# Interface edits in a minibinder against a mycobacterial recombinase

The target was a recombinase family protein from Mycobacterium.

Target sequence: MAQKQAASEPMQPLMFGYTRVSTDEQVNGYGLDAQRDTIDSQANRRGWTVEHFADEGVSGKAIGPQLQEVLQLLASGQGDGLVVAKLDRLSRSIVNASNIIESAQAQGWSLVILDLGVGASRGVV

Starting binder: SSEEELKEFQRYYRREYRELQEKQQRLILEFLRLMAENPDDEEEQEKIYEKYRRKFQEYFDEMDELYDEYEEFMKEFEEQQQ

All structures were computed, and every effect on binding is a prediction rather than a measurement.

## The target strand and the Arg45–Arg46 patch

With histidine in place of Gln25 on helix 1, the binder was predicted to bind tighter. Histidine still rested against target Gln105, but the backbone hydrogen bond moved from target Trp109 to Leu111, perhaps anchoring the helix better to that strand. This variant became the template, the running best on which further edits were made.

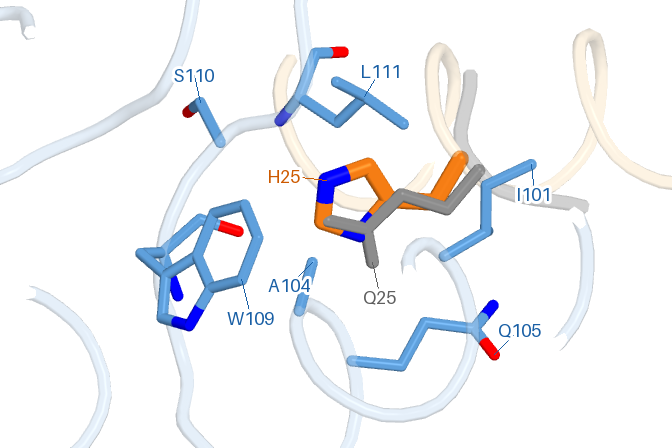
Histidine (orange) in place of Gln25 (gray), with target residues including Gln105, Trp109 and Leu111 in blue. Each close-up shows one of several predicted models, with close polar atoms joined by dashes; some don't hold up in repeat predictions, and the text doesn't count them.

Taken together, histidine in place of Tyr17 and valine in place of Phe60 appeared neutral for predicted binding. Position 17 lost its faint contacts, and position 60 left target Arg46, Val112 and Leu114 for Ala120 and Ser121 as the binder docked differently. The template was retained.

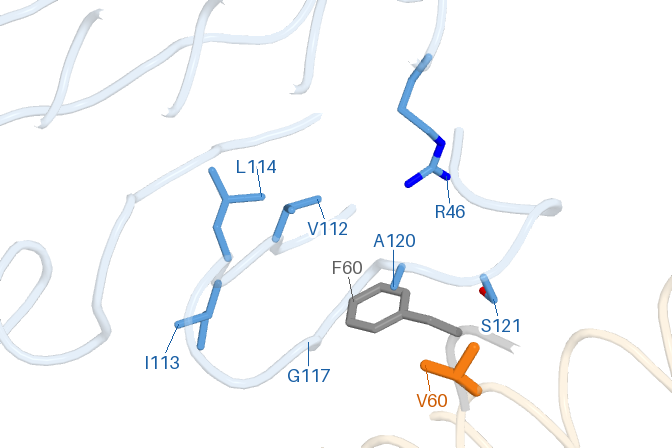
Valine in place of Phe60, with target Arg46, Val112, Leu114, Ala120 and Ser121.

Computed affinity with arginine in place of Tyr70 on helix 2 turned out essentially unchanged. Arginine kept the contact with target Met11 and added a hydrogen bond to its backbone, while binder Phe56 lost target Ile113. The edit was not adopted.

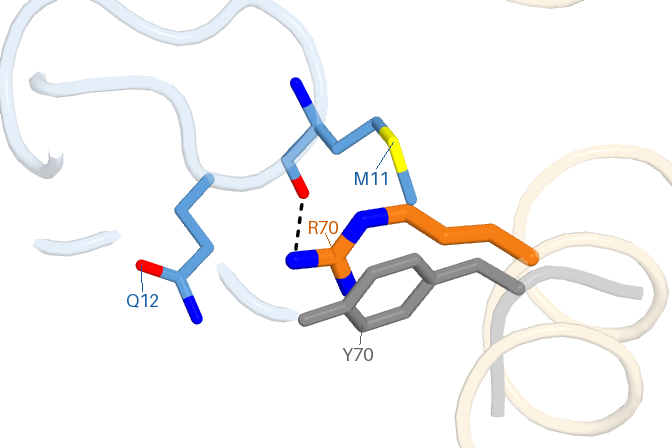
Arginine in place of Tyr70, with target Met11 and Gln12.

After receiving valine in place of Tyr67 and arginine in place of Tyr70, the binder was expected to bind tighter. Position 67 moved from target Arg46 and Gly47 to Arg45 and Arg46, and position 70 left target Met11 to hydrogen-bond with the Arg46 backbone. Binder Asp68 gained a salt bridge to target Arg45. Since arginine alone had been neutral, the smaller valine may have let helix 2 settle against this patch. Both edits entered the template.

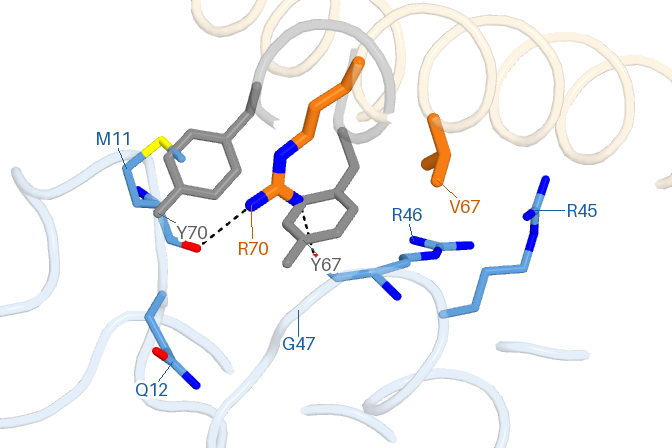
Valine and arginine in place of Tyr67 and Tyr70, with target Met11, Arg45, Arg46 and Gly47.

## The hydrophobic surface and its adjoining loop

Taken on its own, glutamine in place of Phe60 appeared to disfavor modelled binding strongly. Packing against target Leu114 gave way to a hydrogen bond with the Gly117 backbone in a different binding orientation, suggesting that a polar amide suited this site poorly.

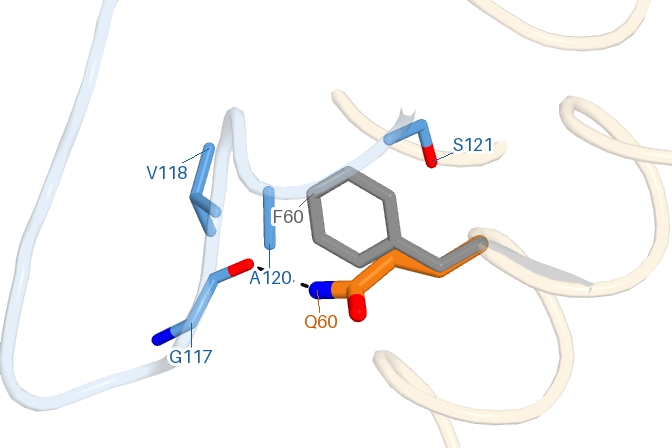
Glutamine in place of Phe60, with the old binder overlaid on the new pose near target Gly117 and Val118.

Predicted affinity with serine in place of Leu32 turned out lower. Leucine had lain against target Ile94 and Ala97, whereas serine only grazed Leu87 and Ile94, probably being too small and polar to cover this surface.

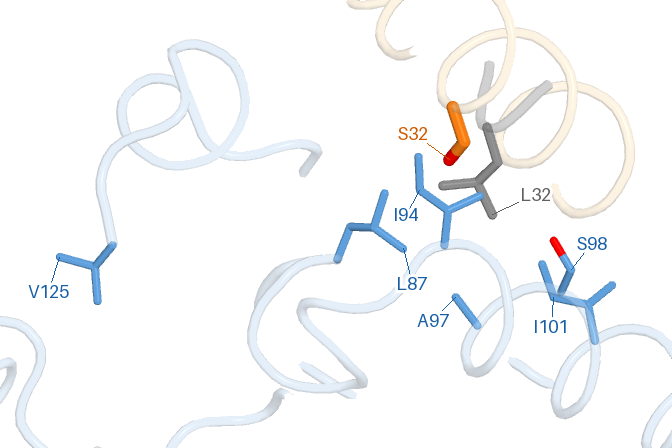
Serine in place of Leu32, with target Leu87, Ile94 and Ala97.

With valine in place of Phe60 as the sole edit, the binder was predicted to bind tighter. Valine scarcely reached target Leu114, which phenylalanine had contacted. Binder Gln24 gained a hydrogen bond to the target Leu111 backbone and binder Ile28 reached target Leu87, although some packing against target Pro10, Met11 and Leu111 disappeared. A smaller nonpolar residue may have let helix 1 seat better in this template, and it was carried forward.

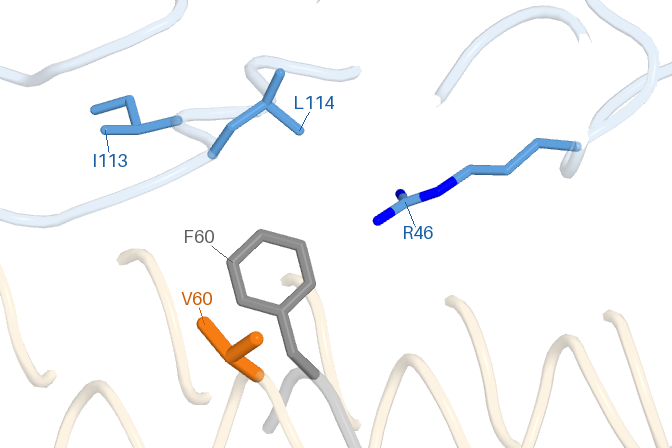
Valine in place of Phe60, with target Arg46, Ile113 and Leu114.

By itself, leucine in place of Phe31 appeared to weaken predicted binding greatly. Leucine retained target Leu87 but lost Leu116. The binder shifted, and its Gln24 lost a hydrogen bond to the target Ile113 backbone. The aromatic ring was probably needed to span the target leucines.

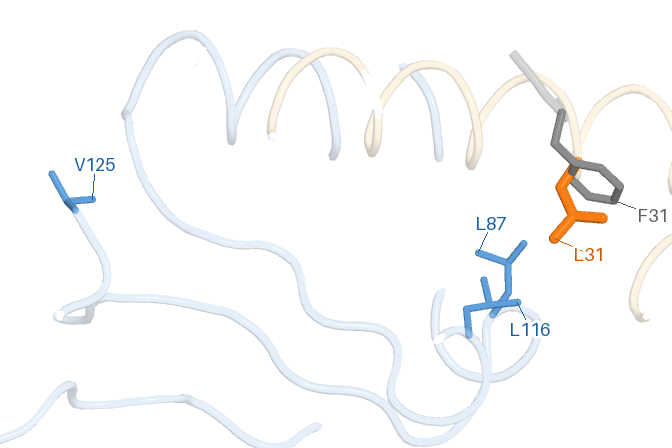
Leucine in place of Phe31, with target Leu87, Leu116 and Val125.

## Around target Arg46

Computed affinity with histidine in place of Tyr17 and leucine in place of Gln21 turned out higher. Histidine hydrogen-bonded to target Arg46, which tyrosine had only brushed, and position 21 traded a bond to the target Leu111 backbone for nonpolar contact with Val112. Binder Arg70 and Glu71 gained packing against target Arg46 and Arg45, respectively. Both edits joined the template, their separate contributions unresolved.

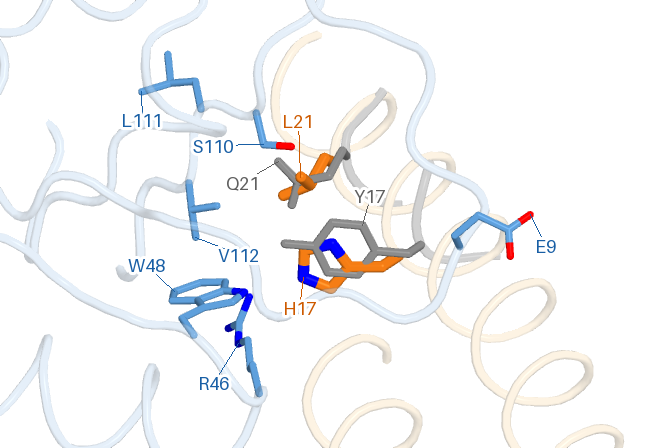
Histidine and leucine in place of Tyr17 and Gln21, with target Arg46, Leu111 and Val112.

After receiving glutamine in place of Arg53 and glutamate in place of Met63, the binder was expected to bind far more loosely. Position 53 touched target Leu116 more fully, and glutamate added a salt bridge to the contact methionine had made with target Arg46. However, hydrogen bonds from binder His17 to target Arg46 and from binder Gln24 to target Leu111 vanished, possibly outweighing those gains.

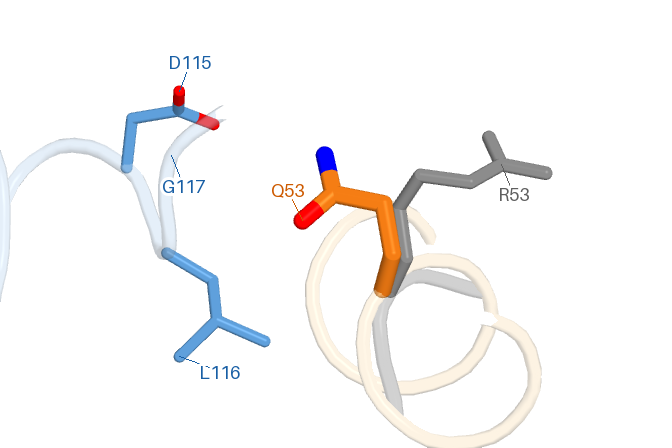
Glutamine in place of Arg53, with target Asp115, Leu116 and Gly117.

Taken together, glutamates in place of Arg26 and Met63 appeared to disfavor modelled binding strongly. Binder Glu63 again paired with target Arg46, while the binder shifted and its His17 and Gln24 lost their hydrogen bonds. Position 26 had no lasting target contact before or after, which pointed toward Glu63 without isolating it.

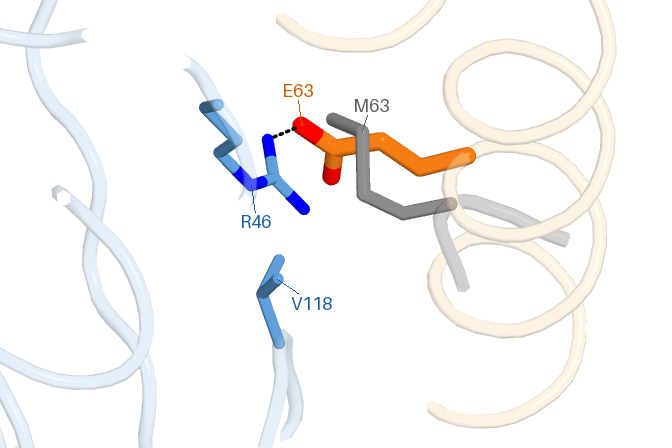
Glutamate in place of Met63, with target Arg46 and Val118.

Predicted affinity with glutamate in place of Asp64 turned out much lower. Aspartate had formed a salt bridge with target Arg45, whereas glutamate engaged target Ser121 and Arg122 in a rearranged complex. With charge conserved, side-chain length presumably mattered.

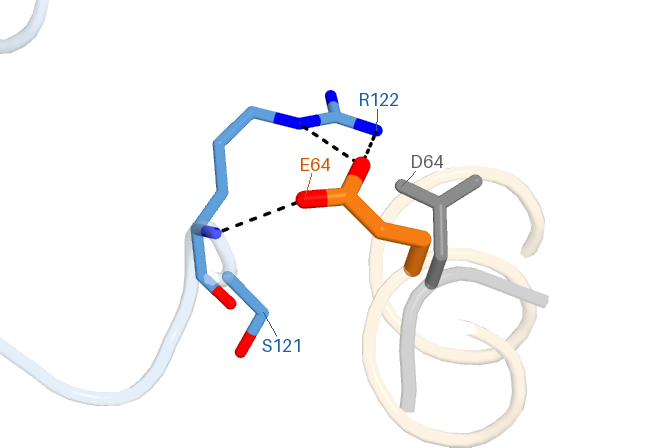
Glutamate in place of Asp64, with the old binder overlaid on the new pose near target Ser121 and Arg122.

With lysine in place of Gln10 and glutamate in place of Met63, the binder was predicted to bind much more loosely. Position 10 lost target Pro10, and binder Leu21 slid from target Val112 to Ser110. The salt bridge to target Arg46 again came with lost hydrogen bonds from binder His17 and Gln24, hinting that it disturbed helix 1.

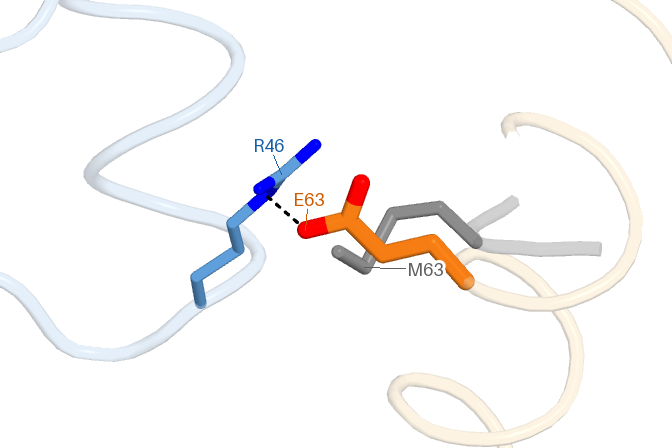
Glutamate in place of Met63, with target Arg46.

## Across the hydrophobic and basic patches

In combination, leucine in place of Ile28 and glutamate in place of Met63 appeared highly unfavorable for computed binding. Leucine kept target Ile101 and Ile113 but lost Leu87, and position 63 moved from target Arg46 to Ser121 as the binder shifted. Since Glu63 had accompanied other large losses, the effect of leucine remained uncertain.

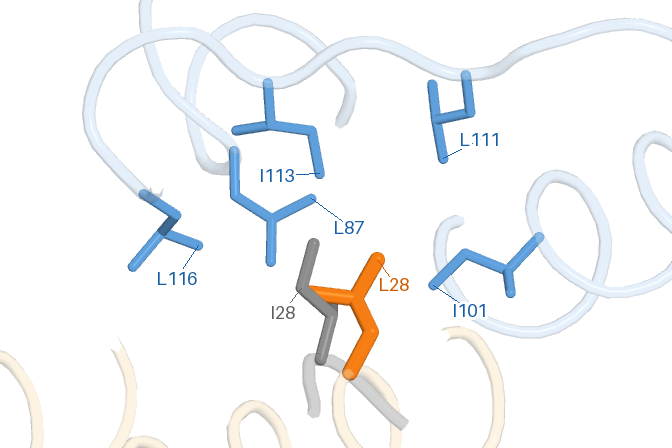
Leucine in place of Ile28, with target Leu87, Ile101 and Ile113.

Modelled affinity with glutamine in place of His17 and isoleucine in place of Tyr52 turned out lower. The hydrogen bond from position 17 switched from target Arg46 to Trp48, and isoleucine settled against target Leu116, which tyrosine had only skimmed. Contacts lost by binder Gln24 along the target strand and by binder Arg70 at target Arg46 may explain the decline.

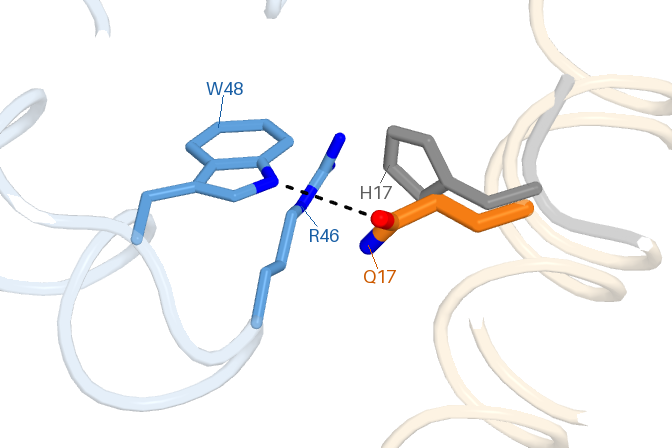
Glutamine in place of His17, with target Arg46 and Trp48.

After receiving lysine in place of Gln10 and phenylalanine in place of Leu32, the binder was expected to bind far more loosely. Position 10 moved from target Pro10 to Met11, and position 32 added target Leu87 to Ile94 and Ala97. Binder Ala36 lost target Ile94, and binder Arg70 lost packing against target Arg46. The ring may have crowded its site, but neither edit was tested alone.

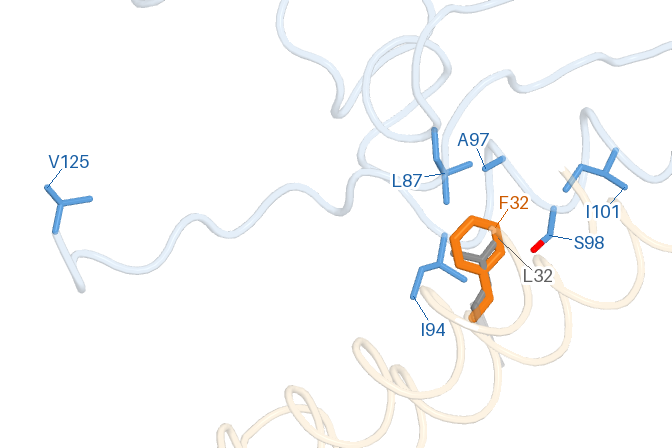
Phenylalanine in place of Leu32, with target Leu87, Ile94 and Ala97.

Taken together, phenylalanine in place of Leu32 and glutamate in place of Met63 appeared to disfavor predicted binding strongly. The ring again reached target Leu87, and a salt bridge replaced methionine's packing against target Arg46. Binder Gln24 and Ile28 exchanged packing against target Ile113 for Leu116, suggesting a poorer fit along the strand.

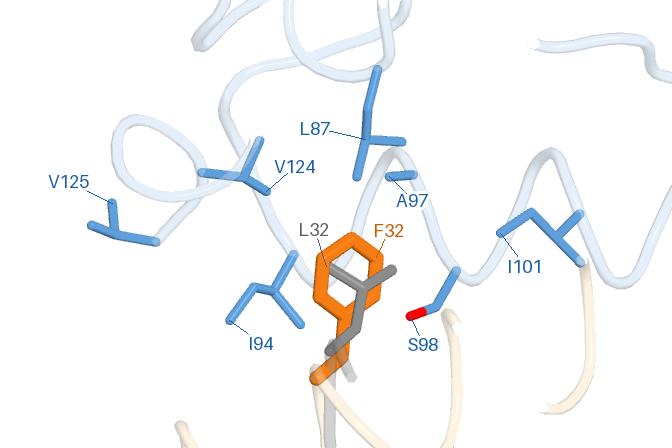
Phenylalanine in place of Leu32, with target Leu87, Ile94, Ala97 and Ile101.

Computed affinity with tyrosine in place of Arg70 turned out much lower. The reversion gave up hydrogen bonds to the backbone of target Arg45 and Arg46, and tyrosine returned to target Met11 in a different binding arrangement. Arginine, initially neutral, had apparently become important once helix 2 engaged this patch.

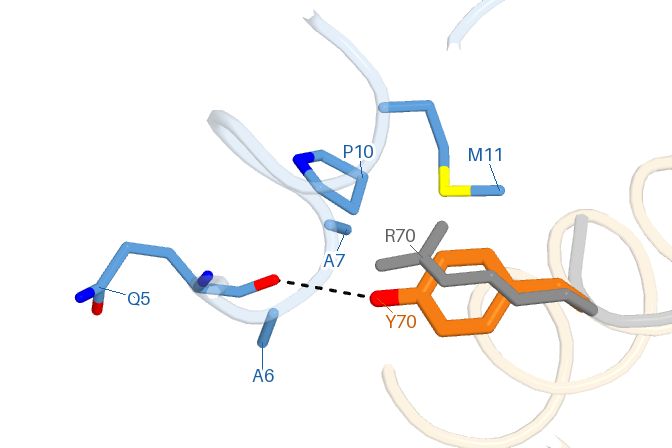
Tyrosine in place of Arg70, with the old binder overlaid on the new pose near target Pro10 and Met11.

## The whole interface

The best design was the last template, carrying His17, Leu21, His25, Val60, Val67 and Arg70. It was predicted to bind far better than the starting binder, with a confidently modelled interface.

Final binder: SSEEELKEFQRYYRREHRELLEKQHRLILEFLRLMAENPDDEEEQEKIYEKYRRKFQEYVDEMDELVDEREEFMKEFEEQQQ

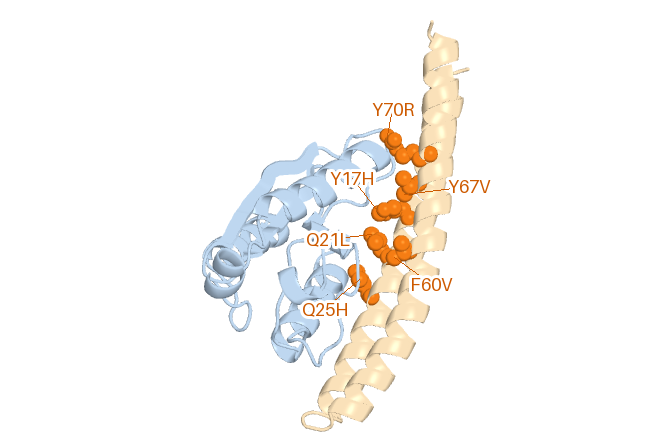
The final complex, with the target pale blue, the binder pale orange and side chains that differ from the start as orange spheres.

On binder helix 1, the predictions favored nonpolar Ile28, Leu29, Phe31 and Leu32 over the surface formed by target Leu87, Ile94, Ile101, Ile113 and Leu116, with an aromatic ring at 31 and a medium aliphatic side chain at 32. Binder Gln24 and His25 supplied hydrogen bonds to the backbone of the target strand, while binder His17 and Leu21 were favored as a pair facing target Arg46 and Val112.

On helix 2, the predictions favored compact valines at 60 and 67, methionine at 63, the short acid Asp64 with Asp68 and Glu71 opposite target Arg45, and an arginine at 70 bonded to the target backbone. They disfavored leucine at 31, serine at 32, glutamine at 60, glutamate at 64 and a return to tyrosine at 70. Every variant containing Glu63, Phe32 or Lys10 also had much weaker predicted binding, although none of these edits was tested alone. Added salt bridges or bulk were best avoided where they came at the expense of existing contacts with the target strand and Arg45–Arg46 patch.